The target is a probable chorismate pyruvate-lyase from Azoarcus sp.

Target sequence: MQHPASGESWLARPPRTAERRLRPWLTDPASLTARIRMRCGMFGVRVLRQSAGALTPDERRLLGLRAGERALLREVLLIADGRPVVFARSVLAQREQRGGWLRLWRGIGSRPLGAALFSDPRIRRQPLACARIGAADARYHLARRALAGAATLPPALWARRSVFRLHGRSLLVSEFFLPAILGLPDDPL

Starting nanobody, numbered sequentially along its chain: QLQLVESGGGLVQAGGSMRLSCAASRNIANWIVGWHRQAPGKQRELVAKIYEEYTDYADSVKGRFTISRDNTKNTVYLQMNSLKVEDTAVYYCAAYNRATRPLYWGQGTQVTVSS

A model of the two together, with the target as the first chain:
């Protein structure tokens, strides 16, 4: 049974009660960045943080890290035509900061992480999982603060996550969908 | 103006392979490009599309067809393997750039798969 207060019952598929229009965003394994860019004229990334920090309990469990272990965190807003549509959070444990992950981390700047991840055939993606993330979860409040009052958030956000592997090392990417994602127009093809 | 010219169609036996090309008159690297097809008496349907690293396929062709692009030649390809009689159709190239609109279509190329 899921425990809503922790915000972390990660499911392989969204339940039928999830918003119908959001389900394709939660489940399609293709590059999220590309899917957004196809639906807007102007796409941008606003980097909120790229620094060492603490993990949530579910992040530690997924990555096999002990309590108190730190990681490099990258938190961004994905912006479509001036509107934030996704809050994204990436986690790279300090012990994983070698080789390809370190080069990517240091060189990414304000570029979207997804384009780099999907262009390298050596990087393998583990299956997506999704969850409903409410106000008991610190990441809900990180997303709210990032918006700085620009939009009213619902009581919970739907999120997805997956682990990317490169040479036995893991990068965790979590994406929290903001209400404006549902306002993006369909691509005409 | 953008012109799209399809080539590579023709007659092929079931189980065979064929590659279609869509040559664009200008750079389409930032464009969404897709292949559609229309069989006799049916509505035009999307077969595959590509935008940067993103590709998407109709369920009926997944695993058999591959869309790819060569931006140095302004060309998008559709590699069709394990062809079935049901793949018989006129195949059209289409291209779209969200920032500049509109949607452009080629004139089509016939693919006929015989049993």

All structures and outcomes here are computed predictions, not experimental measurements.

## Variant 1

With Y51M + Y54W + R98V, predicted association is disfavored relative to the start, which remains the running best. Binder M51 loses target A34, and W54 trades target A30, R35 and M38 for T33, R37 and A115. V98 gains target M38 and G41 but leaves P185. Binder E53 also loses its hydrogen bond to target S31.

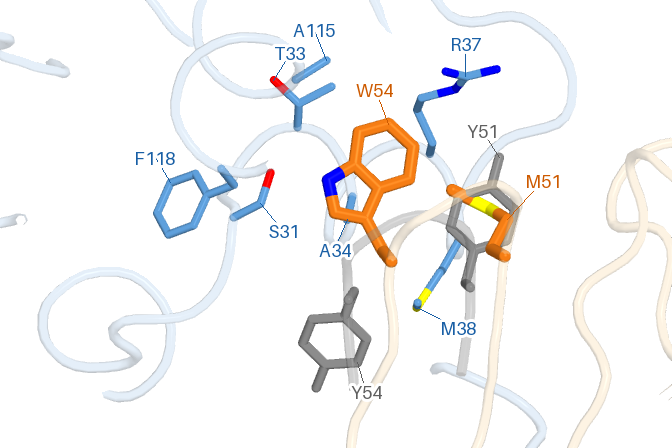
Y54W and Y51M near target A34, R37 and M38, with old side chains gray, new ones orange and target residues blue. Throughout, dashed lines are the polar contacts of just the one model drawn; the discussion ignores those that don't recur across predictions.

## Variant 2

The predicted affinity conferred by I32K + A94I + Y96F trails far behind that of the running best. Binder I32 originally rests against target M38, D187 and L189, A94 grazes L189, and Y96 meets P188. The variant cannot be placed reliably, so contacts cannot explain the loss.

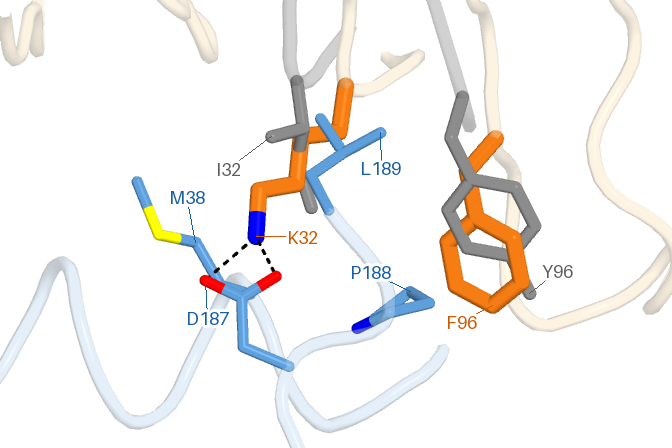
I32K and Y96F with target M38, D187, P188 and L189.

## Variant 3

Were the binder to take on E52D, the expected result would be slightly improved binding. The shorter CDR2 acid keeps its salt bridge to target R37 and now lies against it, perhaps helping binder E53 and Y54 form their new bonds to that arginine. E52D is carried forward.

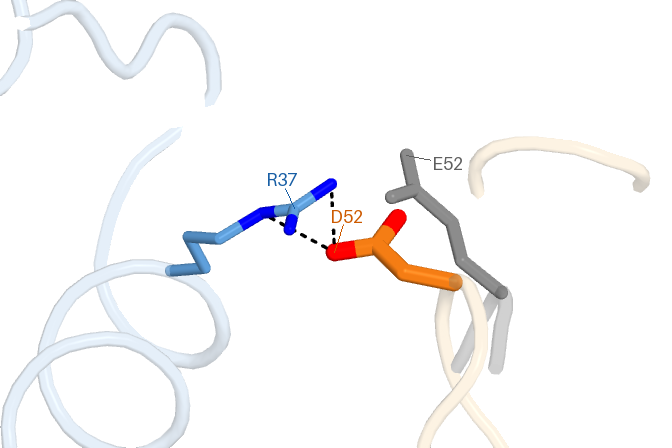
E52D beside target R37, with the old binder laid onto the new pose.

## Variant 4

For the binder carrying I32L, modelled association is on par with the running best, which stands. This CDR1 position keeps target L189 and exchanges M38 for D187. As the pose shifts, binder Y51 gains contacts with target A34 and R37 while binder Y54 loses them, possibly an even trade.

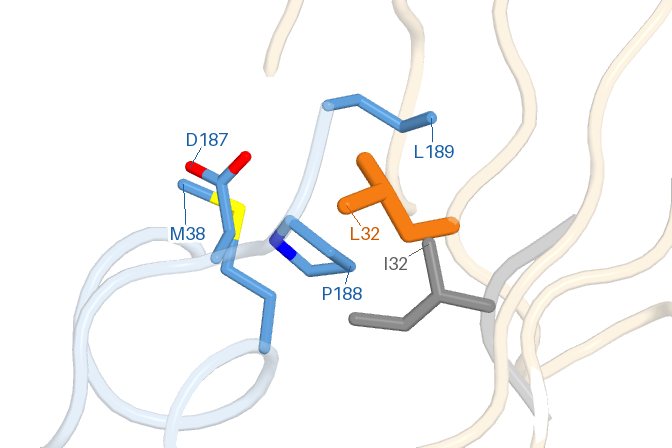
I32L with target M38, D187, P188 and L189.

## Variant 5

The computed affinity conferred by Y51L slightly trails that of the running best. Leucine keeps target M38 and adds R37, but cannot replace tyrosine's hydrogen bond to the A34 backbone. Binder E53 and Y54 also lose their polar links to target R37.

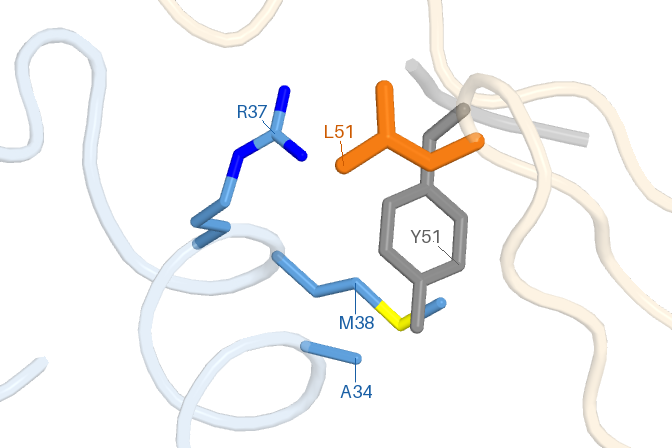
Y51L beside target A34, R37 and M38.

## Variant 6

Adopting I32L + Y51L + P102E is predicted to improve binding, and all three are carried forward. Binder L32 adds target P188 to M38 and L189, while L51 meets target R37 and M38. CDR3 position 102 has no lasting contact before or after. Neither leucine helps alone and P102E is not tested separately, so the source of the gain is unresolved.

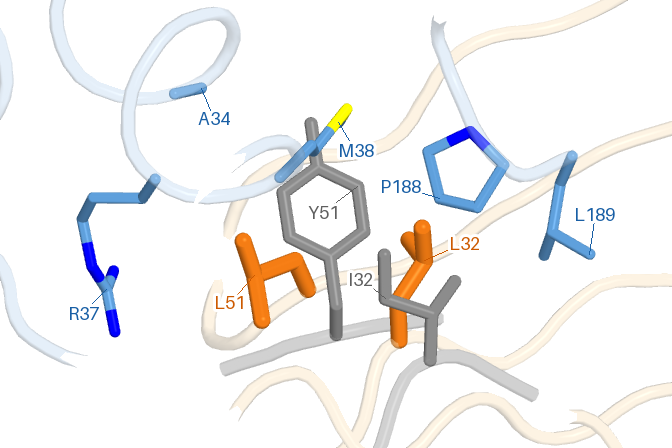
I32L and Y51L with target A34, R37, M38, P188 and L189.

## Variant 7

With R98F, predicted association is disfavored relative to the running best. This CDR3 arginine sits near the like-charged target R37, yet hydrogen-bonds to its backbone and touches M38. Phenylalanine moves to target R39, C40, G41 and P188, apparently a poor exchange despite relieving the charge conflict.

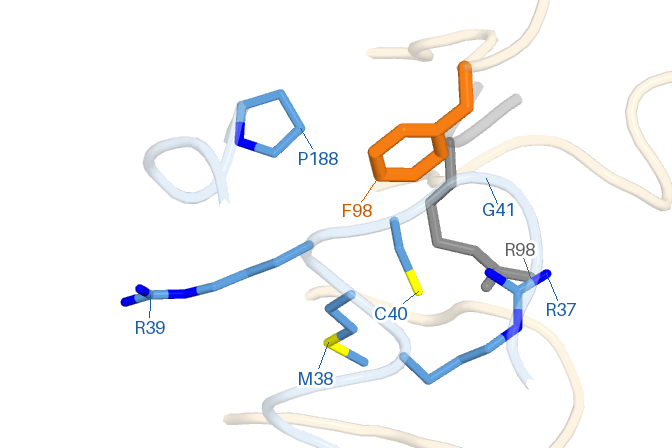
R98F with target R37 through G41 and P188.

## Variant 8

The modelled affinity conferred by D52Q + Y54W + R98I falls far below that of the running best. Binder Q52 reduces the salt bridge with target R37 to a hydrogen bond, and W54 gives up target S31. I98 touches target R37, M38 and C40 but lacks the backbone hydrogen bond. Any of these losses may contribute.

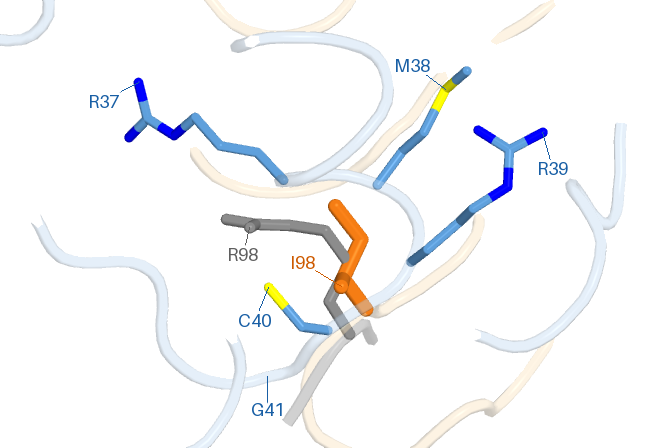
R98I beside target R37 through G41.

## Variant 9

Taking on V33L + G34Y + Y96M would leave predicted binding about unchanged, so the running best stands. In CDR1, L33 has no stable contact, while Y34 hydrogen-bonds to target D187 and leans on L189. Binder M96 retains target P188. Binder L32, however, loses target P188 and L189, which may offset the gains.

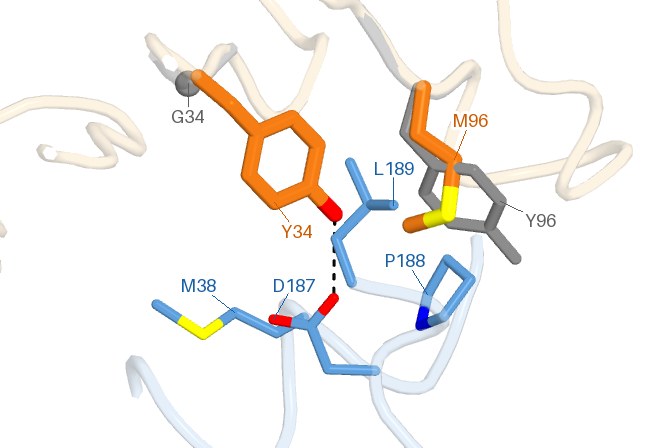
G34Y and Y96M with target M38, D187, P188 and L189.

## Variant 10

For the binder carrying Y54V + Y96W + R98M, computed association is favored over the running best. Binder V54 still covers target A30, A34 and M38, and W96 keeps target P188. M98 lies along target R37 and M38 without a repelling charge. A salt bridge also appears between binder D56 and target R35. All three mutations are carried forward.

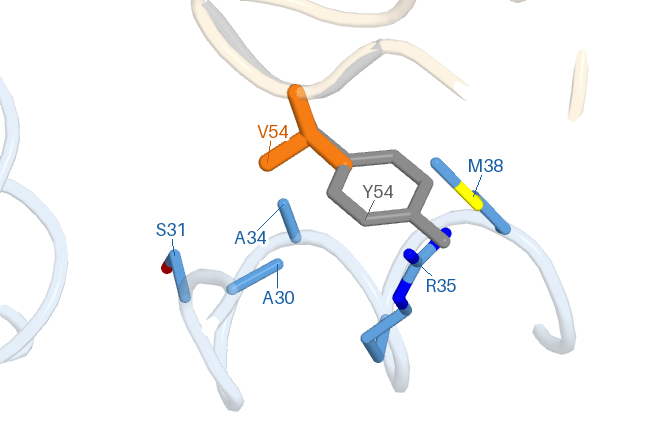
Y54V near target A30, A34, R35 and M38, with the old binder laid onto the new pose.

## Variant 11

The predicted affinity conferred by D52S trails that of the running best by a wide margin. Serine hydrogen-bonds to target R37 where aspartate forms a salt bridge, suggesting that polarity cannot substitute for charge here. Binder H36 also loses its hydrogen bond to the target L189 backbone.

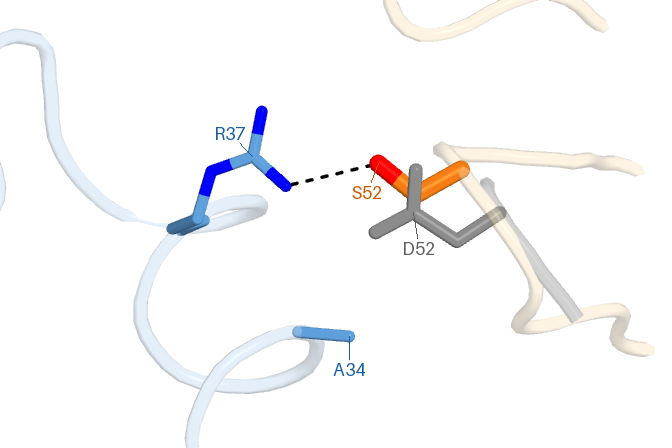
D52S beside target A34 and R37.

## Variant 12

Were the binder to take on L32S + E53G + M98Q, the expected result would be weaker binding. S32 only brushes target L189, abandoning M38 and D187. G53 loses target F118, and Q98 leaves target M38 and scarcely reaches R37. Together they seem to remove too much nonpolar contact.

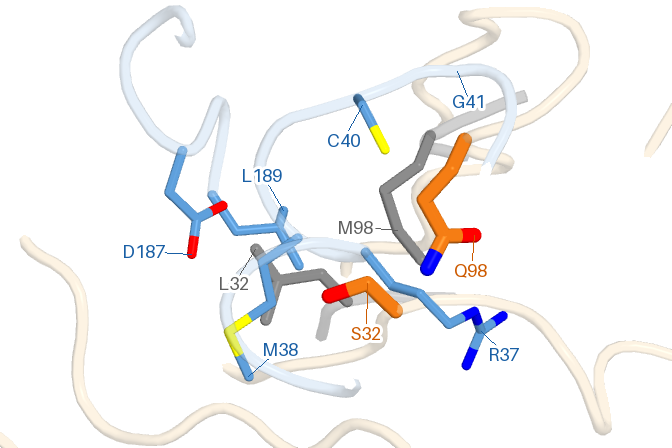
M98Q and L32S with target R37, M38, D187 and L189.

## Variant 13

With D56S, modelled association is strongly disfavored relative to the running best. The CDR2 salt bridge to target R35 disappears, and serine finds no lasting partner. Binder H36, L51 and V54 also lose contacts, so the bridge may help seat the wider interface.

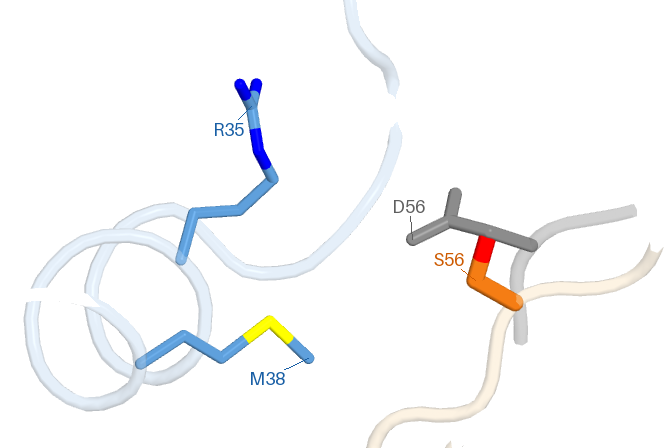
D56S with target R35 and M38.

## Variant 14

The computed affinity conferred by L51A + D56W + A99Q lags far behind that of the running best. Binder A51 no longer reaches target A34, while Q99 settles onto target G41. W56 forfeits the bridge to target R35, a likely contributor given the D56S result.

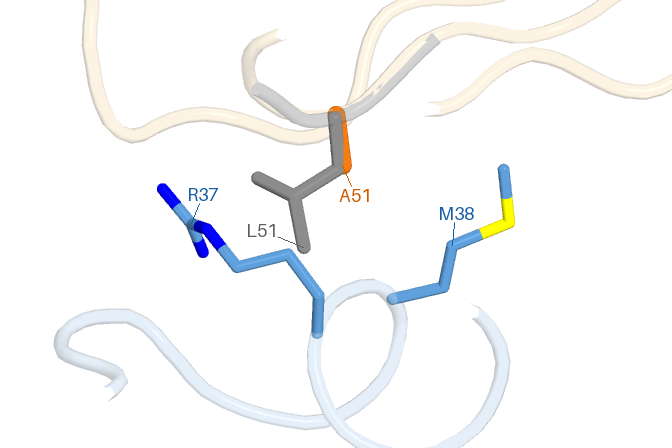
L51A beside target R37 and M38, with the old binder laid onto the new pose.

## Variant 15

Adopting V54W is predicted to weaken binding. Tryptophan keeps valine's partners and adds target S31 and R35, but binder D56 loses its bridge to R35. The extra surface apparently does not repay the lost charge pair.

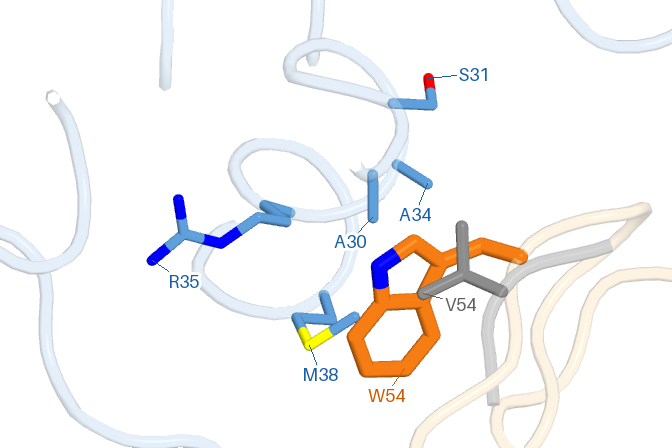
V54W with target A30, S31, A34, R35 and M38.

## Variant 16

For the binder carrying V54Y, predicted association is disfavored relative to the running best. The restored tyrosine also reaches target R35, and binder D56 again loses its bridge. This reversion isolates a benefit of valine, plausibly that it leaves room for the pairing.

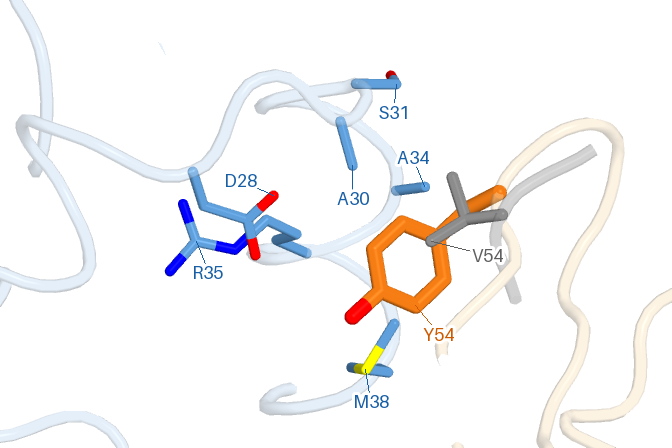
V54Y with target A30, A34, R35 and M38.

## Variant 17

The expected affinity conferred by V54Y + M98K + L103V falls far short of that of the running best. Binder Y54 keeps valine's partners, and V103 rests on target L189, which leucine only skims. K98 loses target M38 and brings positive charge near R37, which may compound the cost of tyrosine.

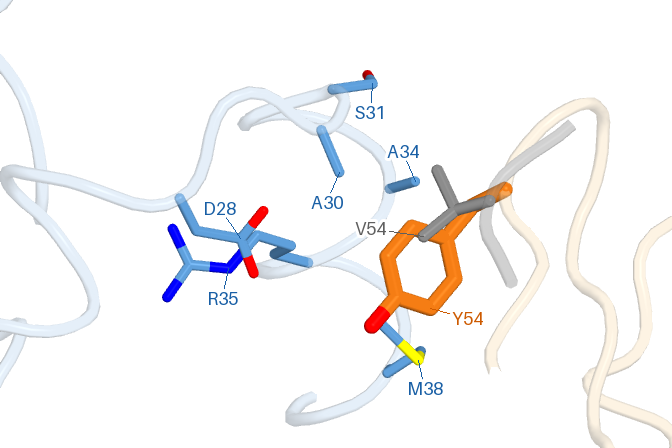
V54Y near target D28, A30, A34, R35 and M38.

## What the target wants

The overall best is variant 10, with a confidently modelled interface and far better predicted binding than the start. It carries I32L + Y51L + E52D + Y54V + Y96W + R98M + P102E.

Final sequence: QLQLVESGGGLVQAGGSMRLSCAASRNIANWLVGWHRQAPGKQRELVAKILDEVTDYADSVKGRFTISRDNTKNTVYLQMNSLKVEDTAVYYCAAWNMATRELYWGQGTQVTVSS

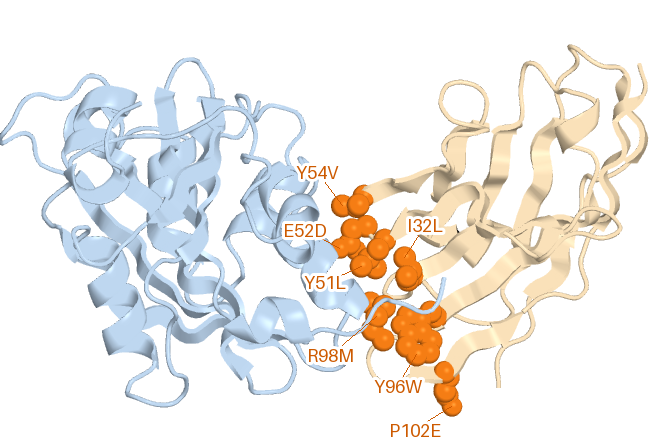
The final complex, with the target pale blue, the binder pale orange and side chains that differ from the start as orange spheres.

The predictions favor two CDR2 acids, binder D52 paired with target R37 and binder D56 with target R35. Serine at either position is very costly. Nearby, binder L51 and V54 cover target A34 and M38, and position 54 does better with compact valine than with an aromatic ring.

At binder position 98, the best design uses flexible, uncharged methionine against target R37 and M38. Hydrophobicity alone seems insufficient, since phenylalanine fares worse than arginine. The target's D187 through L189 segment is held by nonpolar binder L32, L46 and W96, a salt bridge from binder K49 and a hydrogen bond from framework H36, though most of these are not tested individually.

The predictions argue against neutralizing either key acid or crowding target R35. Less certainly, because the evidence comes from combined mutations, they also disfavor lysine or serine at binder position 32 and lysine or glutamine at 98.